Our target is G-patch domain containing 11, a protein of therian mammals, and the sequence we work with may be just one domain of it.

Target sequence: MSRKGGLGHEALLKRKAEEKLESYRRKVHVKNQAEEKAAEQFRMRLKNKQDEMKLEGDLRRSQRACQQLDSQKNIQVPREAWYWLRPEEETEEEEEDEKEEDEDEYKSEDLSVLEKLQILTSYLREQHLYCIWCGTAYEDKEDLSSNCPGPTSADHD

The binder is a minibinder of 63 residues.

Starting design: QSASAAGLSPEEQLRRAILRAAHRQTRRFFRRERLNSLTKEGVKLFRKRFSYYFRQARRAMAQ

Folding the sequences together gives this model.
Amino acid sequence: MSRKGGLGHEALLKRKAEEKLESYRRKVHVKNQAEEKAAEQFRMRLKNKQDEMKLEGDLRRSQRACQQLDSQKNIQVPREAWYWLRPEEETEEEEEDEKEEDEDEYKSEDLSVLEKLQILTSYLREQHLYCIWCGTAYEDKEDLSSNCPGPTSADHD
Amino acid sequence: QSASAAGLSPEEQLRRAILRAAHRQTRRFFRRERLNSLTKEGVKLFRKRFSYYFRQARRAMAQ
Repeated sequence: MSRKGGLGHEALLKRKAEEKLESYRRKVHVKNQAEEKAAEQFRMRLKNKQDEMKLEGDLRRSQRACQQLDSQKNIQVPREAWYWLRPEEETEEEEEDEKEEDEDEYKSEDLSVLEKLQILTSYLREQHLYCIWCGTAYEDKEDLSSNCPGPTSADHD
Repeated sequence: QSASAAGLSPEEQLRRAILRAAHRQTRRFFRRERLNSLTKEGVKLFRKRFSYYFRQARRAMAQ
């Protein structure tokens, strides 16, 4: 009574196994493509975060330089509170956020890190003849204009 | 020569490259030695090292 399938049954099983393997390979390929896209997105987010950290670091260095250079000229009060780095005054950060939170994104009343850096760079160049990327002060505006590559980080690469 | 920023003369392009290289090397020196370029002594030392690196970069890049 118990008969087993012949060669046709074994051929059918082999074809089903091949189809299953092919389907698995397609699933792996799609998964690998999705993983590549996720990895690329992660790298772009990491690069953007690194760029933001560099900008914030440049601002902090500018604030330290501004405070030291102002002090050398006996300037005891910053032109604006954020011109100097003040670690013991956390409320300054909150005050800036509270002042510029709403729709000021279009009107730029709440200054971004980049906007603060640009303003402070101009102040340092005008008042102290100083460039944070050169790392030195110049004797006059002609010296600064001739010997500084320019007013941005990119000019110094 | 060209007056446009994008069309800087070859001489001006070379000068800017030398300036960038000299400033980069001088800043690296100050960072490595933990020197402060904001003091009077630091500014003098920066200018001295910058002059050295400027001549070195000019020799390497211009001949």

Every structure and outcome here is computed, and nothing has been measured.

The site on the target brings together a helical patch (Ala65, Gln68, Leu69 and Gln72), a loop containing Tyr130 and Trp133 through Tyr138, and a C-terminal stretch from Asp143 to Asp157. The binder meets it with two helices and their connecting loop. Each mutant is built on, and compared with, the leading design at that point, which we call the template.

## Ser37 to His

Note that replacing Ser37 with His leaves predicted affinity about as it is. In the binder's loop, serine hydrogen-bonds to the backbone of target Gly135. Histidine instead hydrogen-bonds to Tyr130 and rests against both residues.

Elsewhere, binder Arg20 takes over from Arg24 in bonding to the target's Asp157 backbone, and binder Val43 meets Ala137 while Arg47 loses its bond there. Gains and losses may simply cancel. We keep the template.

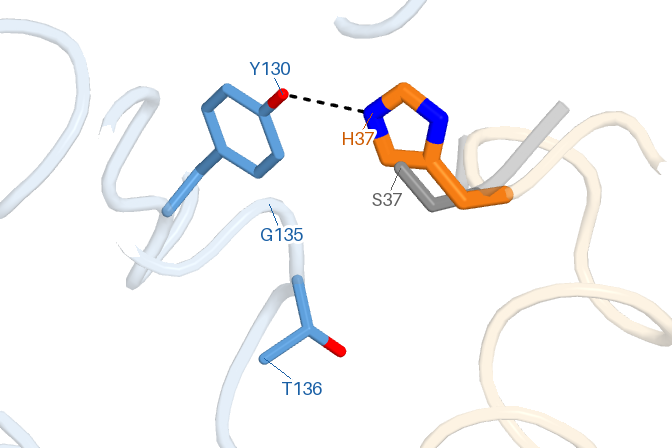
Ser37 to His beside target Tyr130, Gly135 and Thr136, with the old side chain gray, the new one orange and target residues blue. Throughout, dashed lines are the polar contacts of just the one model drawn; the description keeps to bonds found in a majority of the models.

## Arg15 to Lys

Predicted binding after Arg15 to Lys is about the same. Arginine, on the binder's first helix, hydrogen-bonds to target Asn147, whereas lysine only grazes Ser146. Binder Arg47 also loses its bond to the Ala137 backbone. Apparently neither bond is essential, and lysine does preserve a long, positively charged side chain. The template stays.

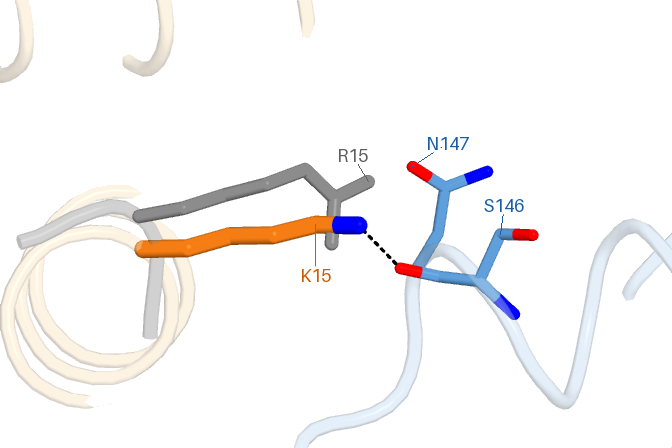
Arg15 to Lys, with target Ser146 and Asn147.

## Leu38 to Gln, Phe46 to Leu

Think of Leu38 to Gln with Phe46 to Leu as a downgrade to predicted binding. In the template, the loop's Leu38 nestles among target Ala65, Gln68, Leu69 and Tyr130, while its backbone hydrogen-bonds to Gln72. Phe46, on the second helix, covers target Cys134, Gly135 and Thr136.

The mutant cannot be placed reliably on the target. A polar amide in a largely hydrophobic niche could be responsible, as could the loss of the aromatic ring, and we cannot separate them. We keep neither.

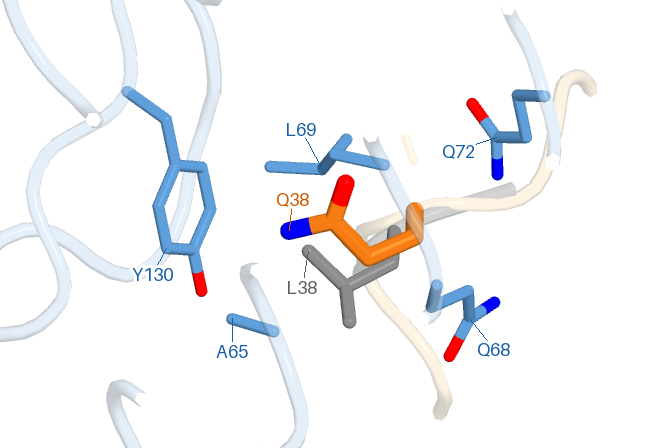
Leu38 to Gln, laid onto the template's pose, with target Ala65, Gln68, Leu69, Gln72 and Tyr130.

## Leu19 to Ala

With Leu19 to Ala, the binder is predicted to bind less avidly. Leucine reaches from the first helix to lie against target Asn147, and with alanine the modelled arrangement becomes uncertain. A lone methyl group probably leaves too much of that surface uncovered. Leucine stays.

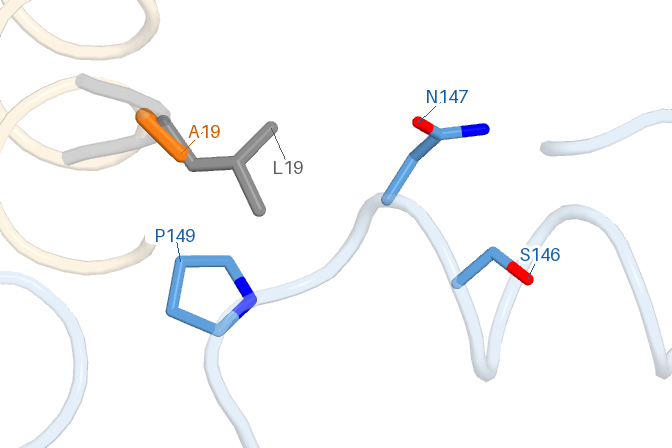
Leu19 to Ala, with target Ser146, Asn147 and Pro149.

## Leu19 to Glu, Ser37 to Asn

Now we pair Leu19 to Glu with Ser37 to Asn, and predicted binding worsens. No dependable complex emerges, so we cannot read off new contacts. Glutamate puts a charge where leucine covered target Asn147, and the larger asparagine may disturb serine's bond to Gly135. Either could contribute, and both are dropped.

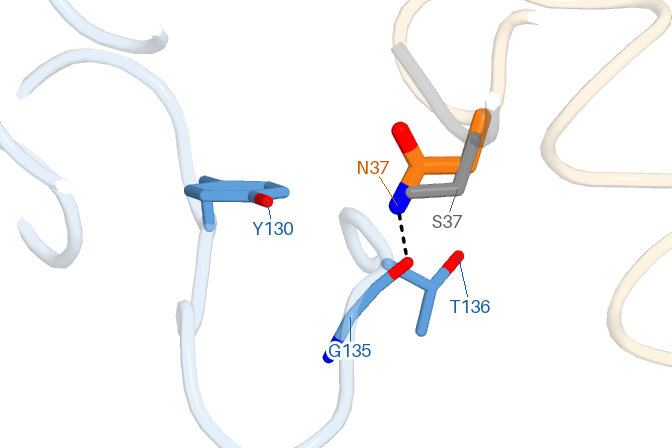
Ser37 to Asn, with target Tyr130, Gly135 and Thr136.

## Arg27 to Glu

For Arg27 to Glu, the computed verdict is detrimental. From the first helix, arginine hydrogen-bonds to the backbone of target Trp133 and lies along Trp133 and Cys134. The glutamate mutant has no trustworthy placement. Glutamate is shorter, oppositely charged and unable to donate a hydrogen bond to a backbone carbonyl, so it plausibly fails at both jobs. We retain arginine.

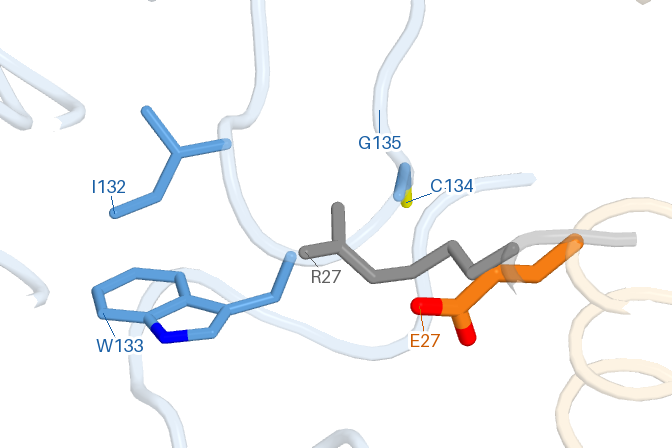
Arg27 to Glu, with target Ile132, Trp133, Cys134 and Gly135.

## Phe46 to Tyr

Note that Phe46 to Tyr greatly improves predicted affinity. Phenylalanine lay across target Cys134 through Thr136. Tyrosine stays against Thr136 and adds a hydrogen bond to the Cys134 backbone. The likely lesson is that a hydroxyl can secure a ring that already fits, by finding an available backbone partner.

The first helix adjusts too. Binder His23 gains contact with target Pro149, while Arg15 loses its bond to Asn147, Arg24 its bond to Asp157, and Arg27 its packing against Trp133. This mutant becomes the template.

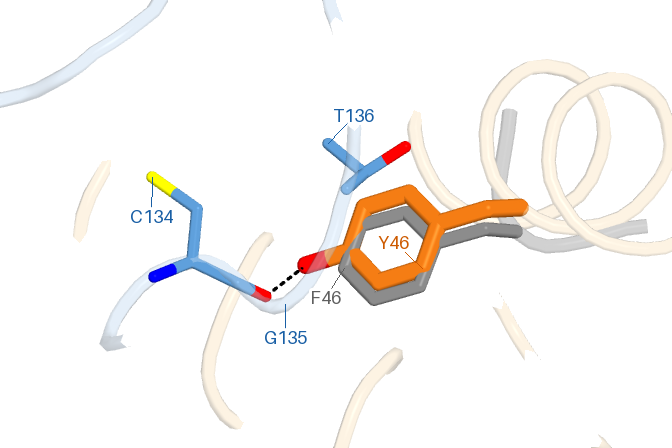
Phe46 to Tyr, with target Cys134, Gly135 and Thr136.

## Ala3 to Val, Leu19 to Phe

Predicted binding after Ala3 to Val with Leu19 to Phe is much weaker. Ala3, in the binder's N-terminal tail, only brushes target Asp155, whereas Leu19 sits against Asn147 and Pro149 in this template. The mutant's position on the target is unresolved. A rigid ring may crowd the space leucine fills, but we cannot exclude an effect of valine. Neither goes forward.

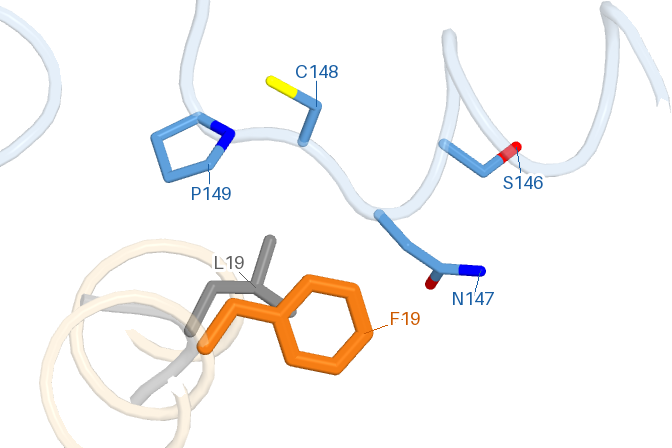
Leu19 to Phe, with target Ser146, Asn147, Cys148 and Pro149.

## Leu19 to Gln

Think of Leu19 to Gln as a large downgrade to predicted binding. Leucine's fit against target Asn147 and Pro149 gives way to a complex that cannot be modelled with confidence. Glutamine is roughly leucine's size, but polar. Taken with the alanine mutant, this suggests that the position needs both bulk and hydrophobic character. The template stands.

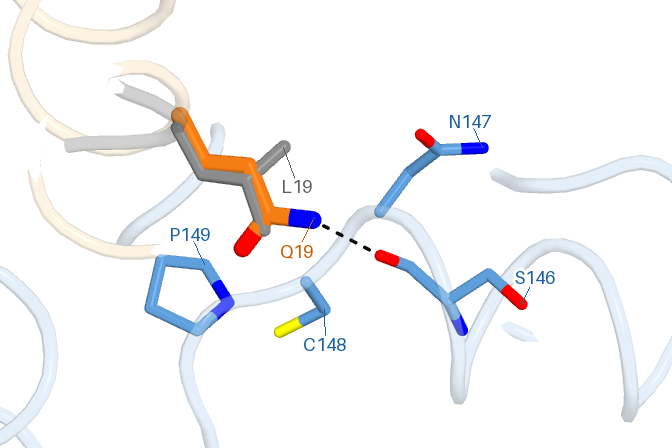
Leu19 to Gln, with target Ser146, Asn147, Cys148 and Pro149.

## Arg15 to Asp

With Arg15 to Asp, we expect the binder to bind less avidly. In this template, arginine hydrogen-bonds to the backbone of target Ser146, while aspartate makes no lasting contact. Remember that lysine was tolerated earlier with hardly any contact. So the cost may come from a short, negative side chain near an acidic part of the target, more than from one lost bond. Arginine stays.

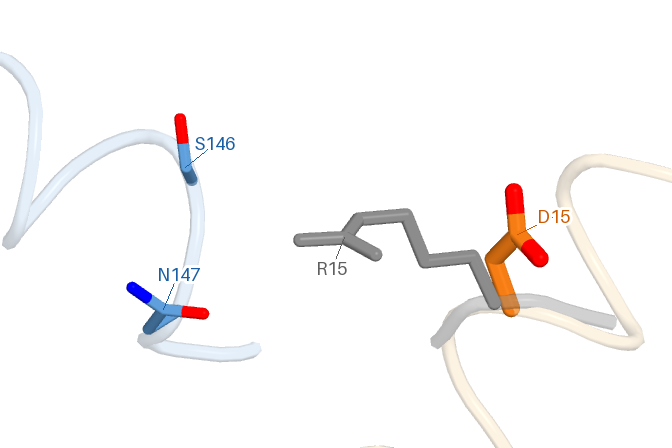
Arg15 to Asp, with target Ser146 and Asn147.

## Leu38 to Glu, Tyr46 to Phe

Here we combine Leu38 to Glu with Tyr46 to Phe, and predicted binding worsens sharply. The mutant finds no convincing position on the target. Phenylalanine removes the hydroxyl that bonded to target Cys134, undoing an earlier gain. Glutamate brings a charge into leucine's niche by Ala65, Leu69 and Tyr130, which is probably costly too, though its share is unknown. We discard both.

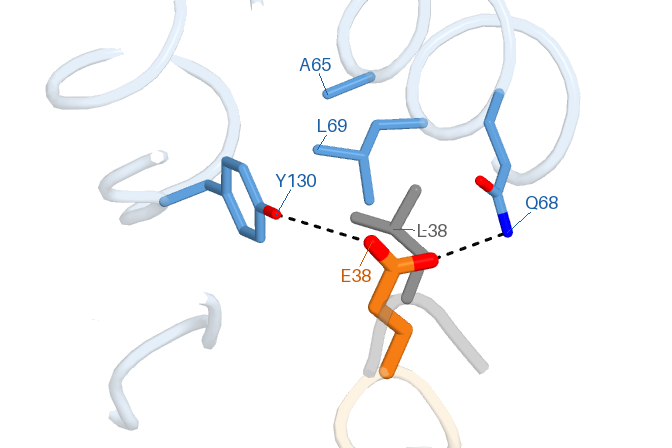
Leu38 to Glu, with target Ala65, Gln68, Leu69 and Tyr130.

## His23 to Ile, Ala62 to Leu

For His23 to Ile with Ala62 to Leu, the computed verdict is beneficial. Histidine, on the first helix, touched target Cys134 and Pro149 and hydrogen-bonded to Tyr138 and the Asn147 backbone. Isoleucine keeps the two packing contacts and gives up both bonds. Position 62, at the end of the second helix, has no persistent target contact with either side chain.

Perhaps a hydrophobic residue suits the cysteine and proline better, or perhaps leucine helps the binder's own fold. Neither replacement is tested alone, so the credit goes to the pair, and this mutant becomes the template.

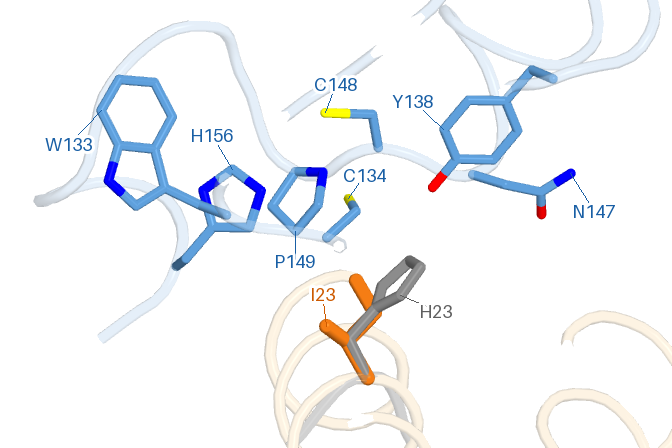
His23 to Ile, with target Trp133, Cys134, Tyr138, Asn147, Cys148, Pro149 and His156.

## Ile23 to Val, Arg27 to Tyr

Note that Ile23 to Val with Arg27 to Tyr greatly weakens predicted affinity. Valine still touches target Cys134 and Pro149. Tyrosine, however, rests against Gly135, abandoning arginine's bond to the Trp133 backbone and its packing along Trp133 and Cys134. Binder Arg20 gains a contact with target Asp155.

The contacts point toward position 27, in line with the earlier glutamate mutant, but the smaller valine may also cost something. We keep the template.

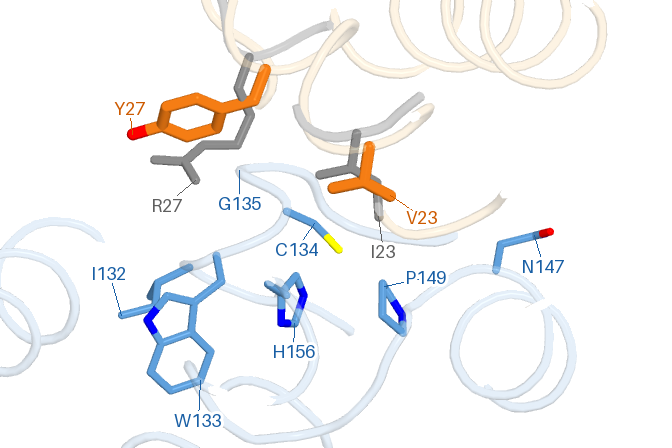
Ile23 to Val and Arg27 to Tyr, with target Ile132, Trp133, Cys134, Gly135, Asn147, Pro149 and His156.

## Ser37 to His on the current template

Predicted binding after Ser37 to His is much weaker this time. As before, histidine trades serine's bond to the target's Gly135 backbone for a bond to Tyr130 and packing against both residues. The contacts do not explain the different outcome. What we do learn is that a replacement tolerated in one template can be costly in another. Serine stays.

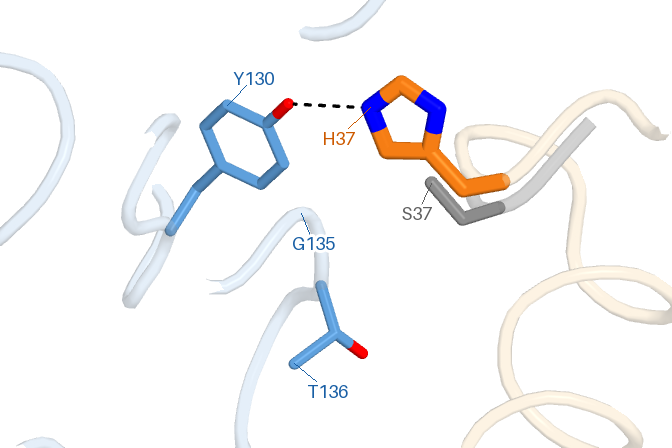
Ser37 to His on the current template, with target Tyr130, Gly135 and Thr136.

## Gln56 to Glu

Think of Gln56 to Glu as an essentially neutral replacement for predicted binding. Neither side chain at this position on the second helix engages the target consistently, which is presumably why the added charge matters so little. The template is unchanged.

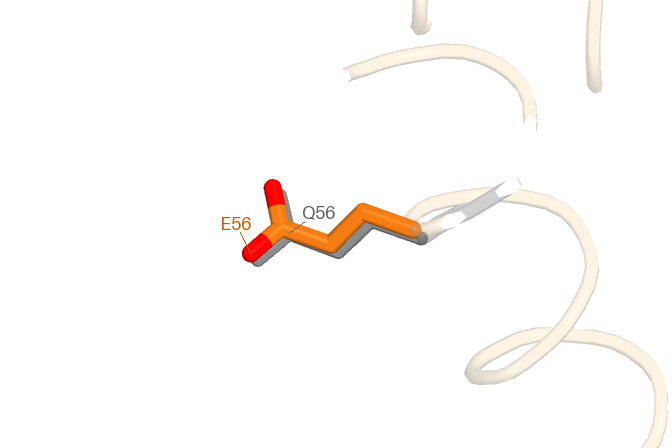
Gln56 to Glu, with no target residue close enough to be drawn.

## Ala21 to Glu, Ser37 to His

With Ala21 to Glu and Ser37 to His, the binder is expected to bind far less avidly. Ala21, on the first helix, has no regular target contact, while Ser37 bonds to target Gly135. The mutant's binding arrangement is uncertain. Histidine alone was already very costly in this template, so it could account for the result, and we learn little about glutamate. Neither is kept.

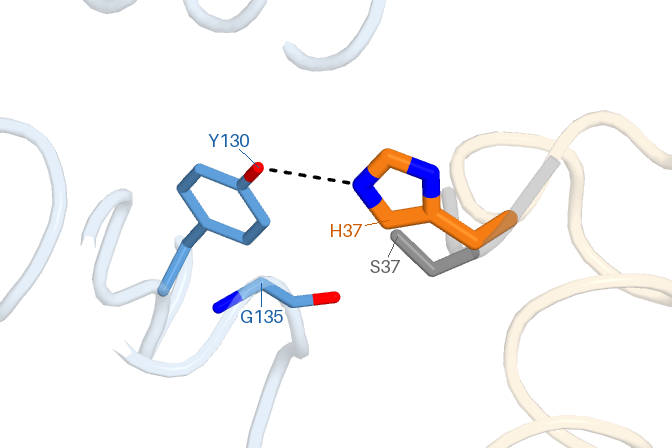
Ser37 to His in the double mutant, with target Tyr130 and Gly135.

## What this target wants

Our best design carries three replacements: Phe46 to Tyr, His23 to Ile and Ala62 to Leu. It is predicted to bind far better than the starting design, with a confidently modelled interface.

Final design: QSASAAGLSPEEQLRRAILRAAIRQTRRFFRRERLNSLTKEGVKLYRKRFSYYFRQARRAMLQ

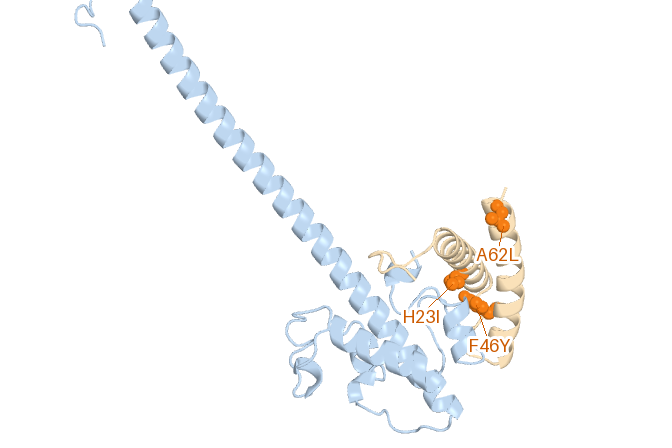
The whole final complex, with the target pale blue, the binder pale orange and the side chains that differ from the start as orange spheres.

The predictions favor a binder that grips the target's loop around Cys134 from several positions. They favor tyrosine at 46, combining ring packing with a backbone hydrogen bond, and arginine at 27, reaching the Trp133 backbone. At 23 they favor hydrophobic isoleucine against Cys134 and Pro149, though its benefit appears only together with Leu62.

Around that core, they favor leucine at 19 against target Asn147, a small serine at 37 bonding to Gly135, and a long, positive side chain at 15. Leucine at 38 fills the niche by Leu69 and Tyr130, although it was only ever replaced in double mutants. Binder Arg20, against Pro149 and His156 and bonded to the Asp155 backbone, and Arg47, in a salt bridge with Asp143, complete the modelled interface but were never varied.

The predictions argue against shrinking Leu19 or making it polar, putting acidic residues at 15 or 27, and using histidine at 37 in the improved design. More tentatively, they discourage a ring at 19 or 27 and a polar side chain at 38. Away from the interface, they leave room for a negative charge at 56.